Target, thioredoxin from a Mollicutes bacterium (possibly one domain of a longer chain): MVKKITEQEFENERIGTILVDFYADWCGPCKMVSPIVDELSEDNNDIAFRKVNVDEEANLAIRYNVRSIPTLILFKEGKEVDRVVGFAPKQKLQSWLDSHK
Starting binder, a 92-residue helical minibinder: HNYFFYFSISLKFRTLKKLYKTLKKLDKKSKSYKLLKKFFIKLIKKFIKLVFKKEKNSKNYKKMEKKFYKLIKKSKDADELQEAVKIIYKIA

Predicted starting complex, target first:
Amino acid sequence: MVKKITEQEFENERIGTILVDFYADWCGPCKMVSPIVDELSEDNNDIAFRKVNVDEEANLAIRYNVRSIPTLILFKEGKEVDRVVGFAPKQKLQSWLDSHK
Amino acid sequence: HNYFFYFSISLKFRTLKKLYKTLKKLDKKSKSYKLLKKFFIKLIKKFIKLVFKKEKNSKNYKKMEKKFYKLIKKSKDADELQEAVKIIYKIA
Repeated sequence: MVKKITEQEFENERIGTILVDFYADWCGPCKMVSPIVDELSEDNNDIAFRKVNVDEEANLAIRYNVRSIPTLILFKEGKEVDRVVGFAPKQKLQSWLDSHK
Repeated sequence: HNYFFYFSISLKFRTLKKLYKTLKKLDKKSKSYKLLKKFFIKLIKKFIKLVFKKEKNSKNYKKMEKKFYKLIKKSKDADELQEAVKIIYKIA
């Protein structure tokens, strides 16, 4: 299961490659993406996988200009390097992650 | 306060817009279409509730809110639903 984090936890972890899944409980497509992200976390041990509930952590979502959900943001060494907005199947997300390795 | 409210309104509106675009691309008979349409309608209802939350004591608010729920209930067309979403957003 992908760990849910707060803004403070996110700010305290700035080393390495981190994928953050921005979601909310009311978001149907987020529920379709969640099991895909769980699978990716098992297949990509070199990446830290985290999730952020935008209703609980609105300031973080605003800071990174999250305009719709789901939104997956890839961070390297604390800096955003790319993002995927909306639902995407596992193959597309895996290829996307591979392009940043 | 008002900042977080409008953030939530905008986020739901843009999420609905993205979901509508996805529905337009899917085969209407597919399992994916049927599931995403359920989510689309469910999210529209939450959007209505959020938009009219500030005006809950208004007689006009209650009438408008009921009219939108009736429209959503009887509409079977994603295009009609998205036009309703646009109108609701303008009220916010």

Thioredoxin is a small redox protein whose active site carries the Trp-Cys-Gly-Pro-Cys motif, and the surface used here surrounded it. Trp26, Cys27, Gly28 and Pro29 lay at its centre, with Met32 on the helix that follows. To one side were Val54 and the helical residues Ala58, Asn59, Ala61 and Ile62; to the other, the loop from Val66 to Ile69 and the strand residue Val85. The patch was largely nonpolar, but its loops also offered backbone groups for hydrogen bonding, and Arg67 added a positive charge. The starting binder covered it with two helices. Helix 1 ran from Tyr3 and Phe4, over Ala58, Asn59 and Ile62, to Leu19 on Pro29; helix 2 placed Leu35, Leu36, Phe39, Leu43 and Lys46 near Met32, Gly28 and Trp26.

Every structure and outcome described here was computed, and no laboratory measurement stands behind any of them. Each mutant was compared with the baseline, meaning the best design up to that point.

The first mutant carried one replacement, phenylalanine 7 to tyrosine, in helix 1. It looked like a better binder than the baseline in the prediction, and it was carried forward. Phe7 had rested on the target's Ala58 and Ile62. Tyr7 kept Ile62, touched Ala61, and its side chain hydrogen-bonded to the backbone of Val66. The likely gain was a polar contact added without giving up the aromatic ring.

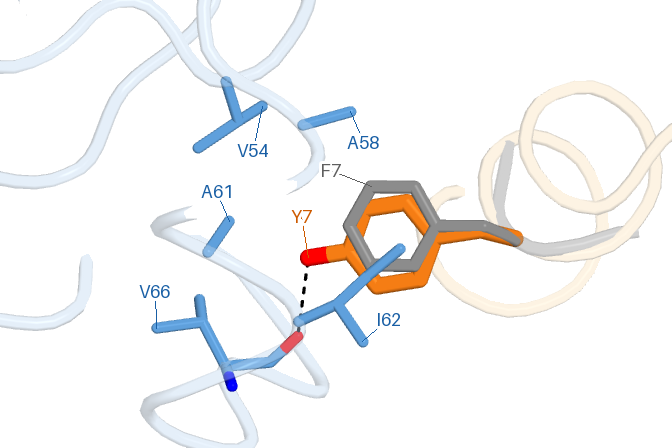
Phenylalanine 7 to tyrosine, with the old side chain gray, the new one orange, and target residues including Ala61, Ile62 and Val66 blue. These views use one predicted model apiece and draw its polar contacts as dashes; some don't hold up in repeat predictions, and the text doesn't count them.

The next mutant combined leucine 43 to methionine in helix 2 with serine 58 to glutamate in a loop. According to the structural model, the pair increased binding to the target, and both replacements became part of the baseline. Met43 stayed against Trp26, as Leu43 had, while residue 58 had no steady target contact in either form. Nearby, Phe47 gained a contact with Trp26 and Lys46 lost one. Methionine's flexibility may have suited the broad tryptophan, but the two effects were not separated.

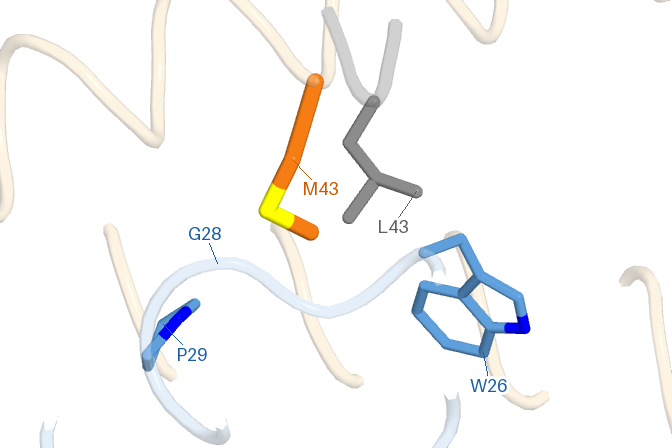
Leucine 43 to methionine, shown beside target residues Trp26, Gly28 and Pro29.

Three replacements followed together: lysine 12 to isoleucine, arginine 14 to asparagine, and phenylalanine 39 to histidine. They changed the binder, and the predicted consequence was enhancement; all three were kept. Ile12 held the place against Trp26 that Lys12 had occupied. Arg14 had sat close to the target's Arg67, like charge facing like, whereas the Asn14 side chain hydrogen-bonded to that residue's backbone. His39 kept Gly28 but gave up Met32. Removing the charge clash probably helped, though the trio was only tested as a set.

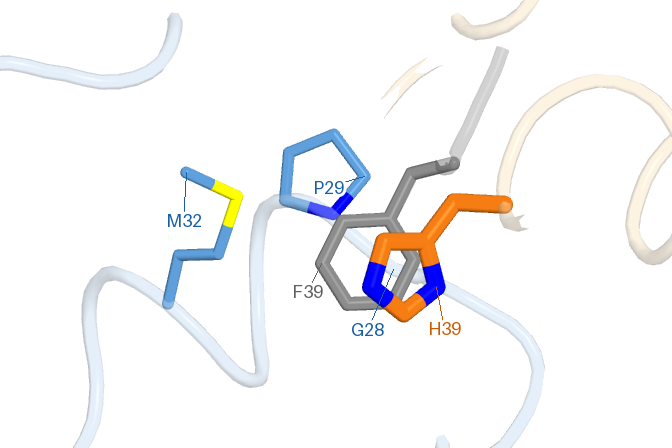
Phenylalanine 39 to histidine, shown with target residues Gly28, Pro29 and Met32.

Another mutant combined lysine 42 to serine, lysine 46 to tyrosine, and isoleucine 88 to threonine. It looked like a worse binder than the baseline in the prediction, so none of the three was adopted. Tyr46 still lay against Trp26, as Lys46 had, and positions 42 and 88 had no steady target contact before or after. The contacts therefore did not explain the loss.

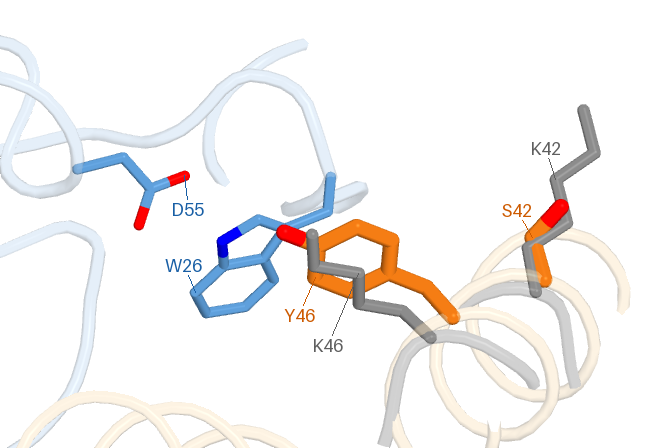
Lysine 46 to tyrosine and lysine 42 to serine, near target residues Trp26 and Asp55.

Next came isoleucine 12 to threonine, leucine 36 to arginine, and methionine 43 to asparagine. According to the structural model, this set strongly decreased binding, and the baseline stood. Ile12 and Met43 had both covered Trp26, and Leu36 had covered Met32. The mutant's placement on the target was too uncertain for its new contacts to be read. All three replacements put more polar side chains against nonpolar target residues, a plausible reason for the drop.

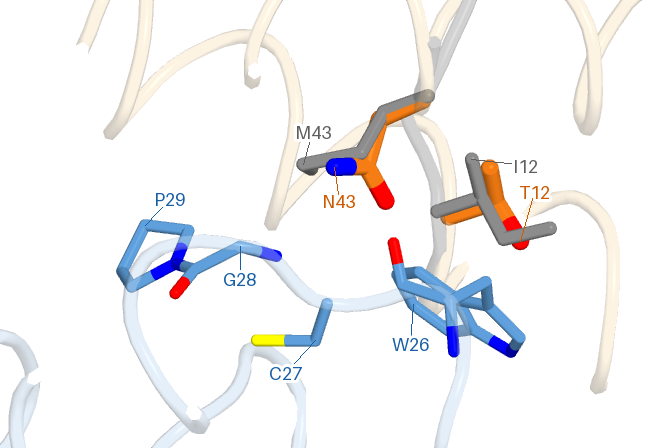
Methionine 43 to asparagine and isoleucine 12 to threonine, laid onto the earlier design's pose near Trp26, Cys27, Gly28 and Pro29.

Lysine 17 to tyrosine was then paired with lysine 46 to tyrosine. The binder was changed by both, and what followed for predicted binding was severe impairment; both lysines were retained. Residue 17 lacked a steady target contact in either form, and residue 46 stayed on Trp26. Asn14 and Leu36 even picked up contacts, with Arg67 and Ser68 and with Pro29 respectively. Nothing in the interface accounted for so large a fall.

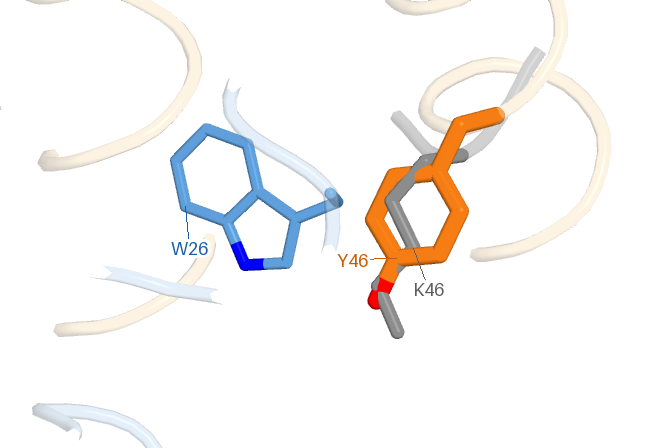
Lysine 46 to tyrosine, shown beside target residue Trp26.

The following mutant carried leucine 11 to valine, threonine 15 to valine, and histidine 39 to serine. It looked like a far worse binder than the baseline in the prediction and was set aside. Val11 lost Val54 and Ser68, which Leu11 had reached. Val15 gained Pro29, but it could not make the hydrogen bond that the Thr15 side chain had formed with the Ile69 backbone. Ser39 made only a marginal contact with Gly28 and Pro29. Shorter reach and a missing polar contact were likely contributors, with their shares unknown.

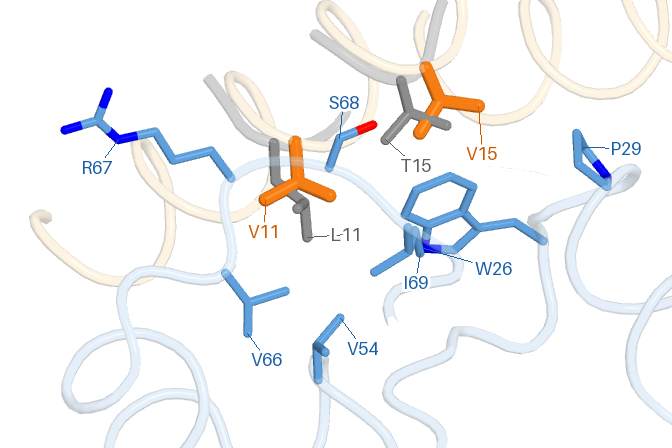
Leucine 11 to valine and threonine 15 to valine, among target residues including Trp26, Pro29, Arg67 and Ile69.

Tyrosine 3 to alanine, tyrosine 7 to phenylalanine, and histidine 39 to asparagine were tried together. According to the structural model, they decreased binding to the target, and the baseline kept its original residues. Ala3 no longer reached Ile62. Phe7 regained Ala58 and held Ala61 and Ile62, but lost the hydrogen bond to the Val66 backbone. Asn39 remained on Gly28. The loss of an aromatic contact and a hydrogen bond offered a reasonable explanation, though not a separated one.

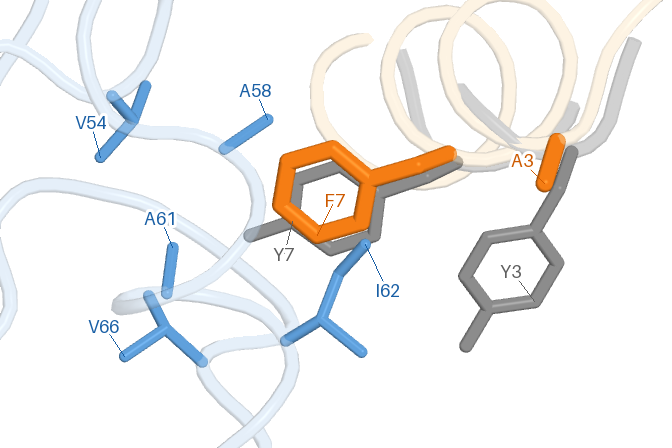
Tyrosine 7 to phenylalanine and tyrosine 3 to alanine, near target residues Val54, Ala58, Ala61, Ile62 and Val66.

In helix 4, valine 85 was replaced by alanine and isoleucine 87 by glutamine. The binder was changed by this pair, with no net effect expected for binding, and the baseline was left as it was. Neither binder position had a steady target contact before or after, which fits the flat result.

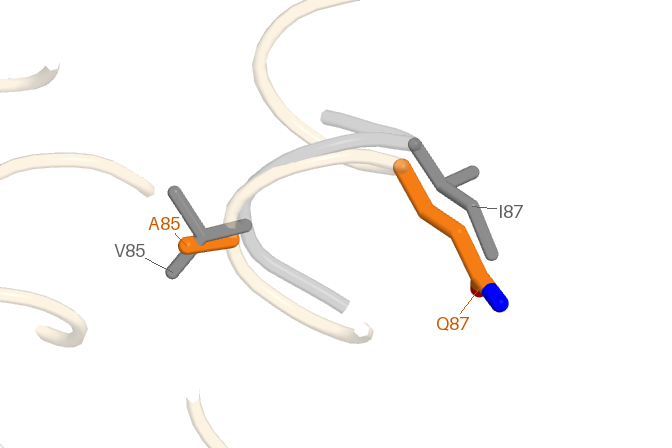
Valine 85 to alanine and isoleucine 87 to glutamine in the binder, with no target residue close enough to be drawn.

A single replacement came next, serine 32 to leucine, near the start of helix 2. The mutant looked like a far worse binder than the baseline in the prediction, and Ser32 was kept. That serine had made no steady target contact, and the mutant's own position on the target could not be modelled with confidence. The contacts gave no reason for the result, but the replacement alone was responsible for it.

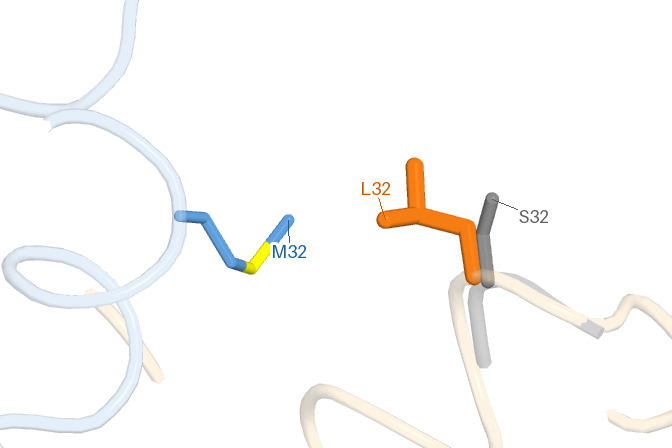
Serine 32 to leucine, laid onto the earlier design's pose near target residue Met32.

Phenylalanine 4 to leucine was then combined with leucine 11 to phenylalanine. According to the structural model, the two sharply decreased binding, and neither was adopted. Leu4 lost all of Phe4's steady contacts with Ala58, Asn59 and Ile62. Phe11 kept everything Leu11 had touched and added Val66. The smaller side chain at position 4 may have left that end of helix 1 poorly anchored, although the bulkier one at 11 could also have contributed.

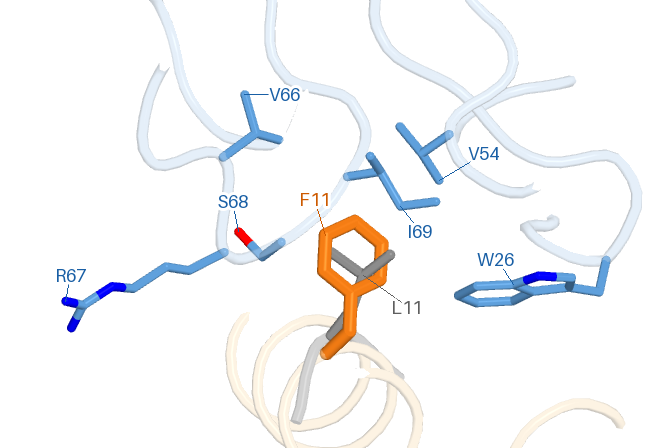
Leucine 11 to phenylalanine, surrounded by target residues including Trp26, Val54, Val66 and Arg67.

Asparagine 14 to histidine was tested alone. This replacement changed the binder, and the predicted consequence was severe impairment, so Asn14 remained. Its side chain had hydrogen-bonded to the Arg67 backbone; the mutant's pose was too uncertain to show whether His14 formed anything comparable. Histidine's larger ring may have fitted poorly where the compact asparagine had sat.

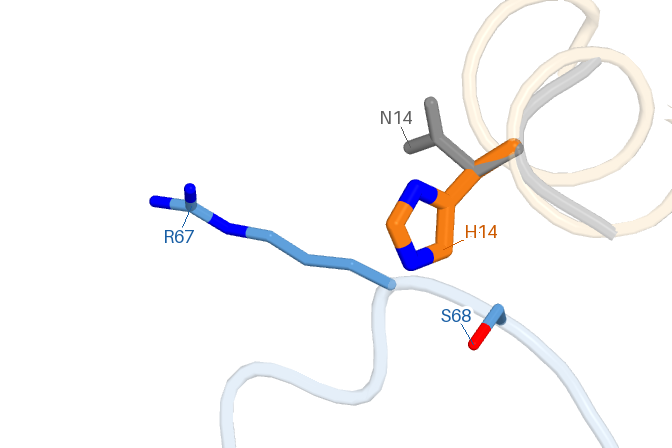
Asparagine 14 to histidine, laid onto the earlier design's pose near target residues Arg67 and Ser68.

Threonine 15 to tyrosine was paired with leucine 36 to tryptophan. The mutant looked like a far worse binder than the baseline in the prediction and was not carried forward. Tyr15 exchanged the Ile69 contacts for Cys27 and Pro29, and its side chain hydrogen-bonded to the Gly28 backbone instead. Trp36 lost Met32, while Leu19 came away from Pro29. The larger side chains probably disturbed the neighbouring packing, and the new hydrogen bond did not make up for it.

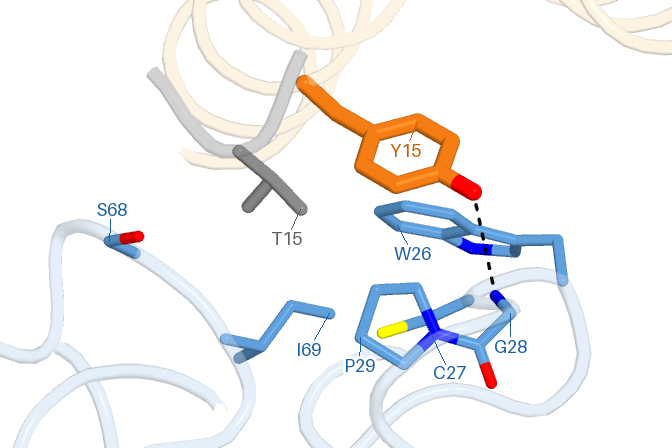
Threonine 15 to tyrosine, near target residues Trp26, Cys27, Gly28, Pro29, Ser68 and Ile69.

Position 7 was revisited with tyrosine 7 to valine as the only replacement. According to the structural model, it greatly decreased binding to the target, and Tyr7 stayed. Val7 still touched Ile62 but lost both Ala61 and the hydrogen bond to the Val66 backbone. A small aliphatic side chain could supply neither the ring nor the hydroxyl, which probably explains the fall.

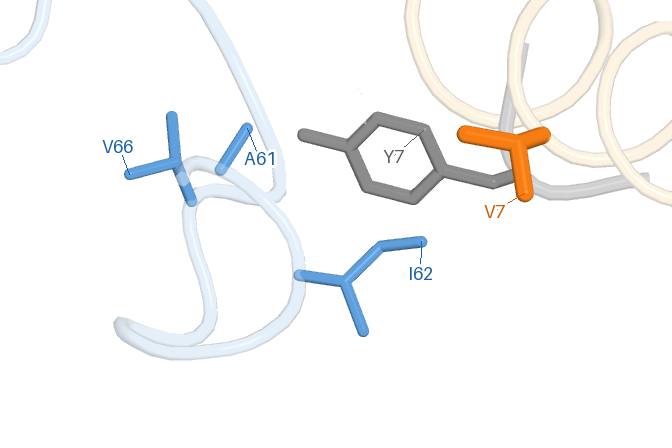
Tyrosine 7 to valine, shown with target residues Ala61, Ile62 and Val66.

Tyrosine 7 to arginine came together with leucine 36 to lysine. The binder was changed by both, and the expected result for binding was marked impairment; the baseline was unchanged. Tyr7 had served Ala61, Ile62 and Val66, and Leu36 had covered Met32, but the mutant's pose was too uncertain to say what replaced those contacts. Putting positive charges at two largely nonpolar contact points was a likely handicap.

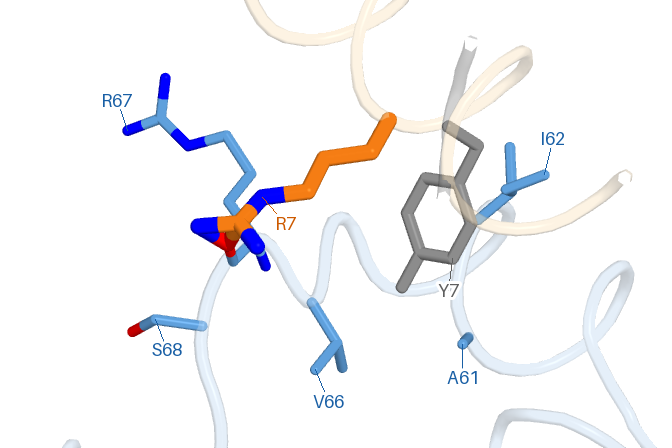
Tyrosine 7 to arginine, near target residues Ala61, Ile62, Val66, Arg67 and Ser68.

Tyrosine 3 to tryptophan was joined with tyrosine 7 to valine. This mutant looked like a far worse binder than the baseline in the prediction, and both tyrosines were retained. Trp3 stayed on Ile62, as Tyr3 had. Val7 again kept only Ile62, without Ala61 or the Val66 hydrogen bond. Since that valine had been similarly damaging alone, it probably accounted for much of the loss; the larger ring at position 3 did not visibly compensate.

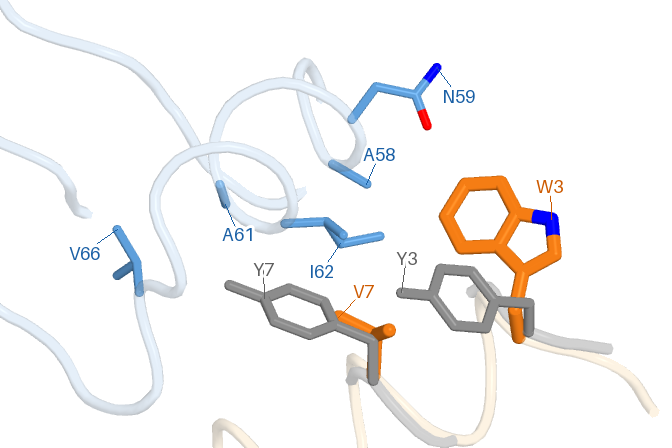
Tyrosine 7 to valine and tyrosine 3 to tryptophan, near target residues Ala58, Asn59, Ala61, Ile62 and Val66.

Leucine 11 to phenylalanine, isoleucine 12 to methionine, and leucine 19 to phenylalanine formed the next set. According to the structural model, they strongly decreased binding, and all three original residues were kept. Leu11 had spanned Trp26, Val54 and the loop from Arg67 to Ile69, with Ile12 on Trp26 and Leu19 on Pro29. No reliable pose was available for the mutant. Added bulk along a closely packed helix may have been the problem.

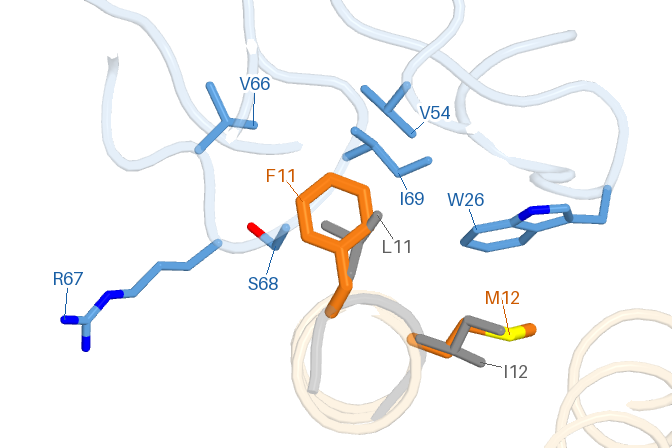
Leucine 11 to phenylalanine and isoleucine 12 to methionine, among target residues including Trp26, Val54, Arg67 and Ile69.

Tyrosine 3 to phenylalanine was tested with leucine 19 to tyrosine. The two changed the binder, and what followed for predicted binding was impairment, so neither was adopted. Phe3 still touched Ile62 and Tyr19 still touched Pro29, while Met43 gained Cys27 and Pro29. The listed contacts did not explain the decline.

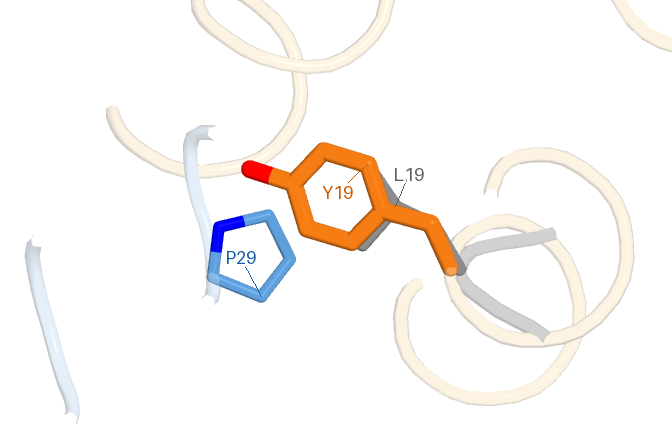
Leucine 19 to tyrosine, shown beside target residue Pro29.

The best design was therefore the one carrying Tyr7, Ile12, Asn14, His39, Met43 and Glu58, predicted to bind far better than the starting binder: HNYFFYYSISLIFNTLKKLYKTLKKLDKKSKSYKLLKKHFIKMIKKFIKLVFKKEKNEKNYKKMEKKFYKLIKKSKDADELQEAVKIIYKIA

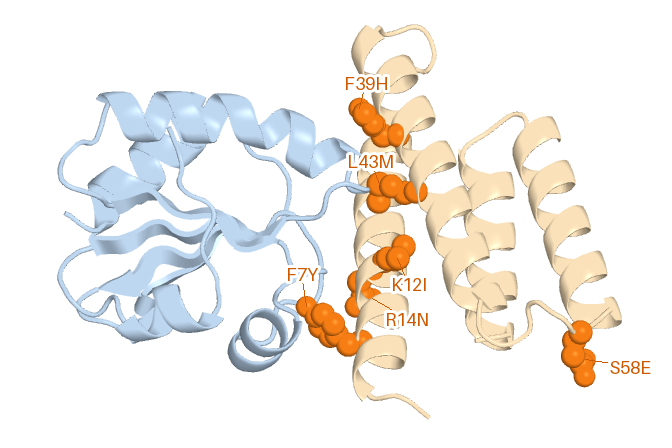
The whole complex, with the target pale blue, the binder pale orange, and the side chains that differ from the start shown as orange spheres.

For this target, the predictions favor a helix 1 that combines nonpolar cover with a few well-placed polar side chains. Position 7 has the clearest evidence: tyrosine was favored over phenylalanine and valine in single replacements, consistent with a need for both a ring over Ala61 and Ile62 and a hydroxyl near the Val66 backbone. At 14, compact asparagine was favored over histidine, and arginine there would again face Arg67. Threonine 15 pairs contact with Trp26 and Ile69 with a hydrogen bond to the loop backbone; valine and tyrosine appeared only in weaker combinations.

The nonpolar positions call for fit more than size. Leucine 11, isoleucine 12 and leucine 19 are the safer choices against Trp26, Pro29 and the Arg67 to Ile69 loop, since sets with smaller, larger or more polar side chains there were predicted to do worse. Tyrosine 3 and phenylalanine 4 are worth keeping over Ile62 and its neighbours. In helix 2, the predictions favor leucine 36 near Met32 and methionine 43 on Trp26, with lysine 46 beside it and histidine 39 on Gly28, though the evidence at all four comes from combined replacements.

What to avoid is positive charge near Arg67, polar or charged side chains over Trp26 and Met32, and extra bulk in helix 1 that gains a contact at its neighbours' expense. Positions without target contact still need care: serine 32 to leucine was costly in the prediction, whereas the pair at 85 and 87 made little difference.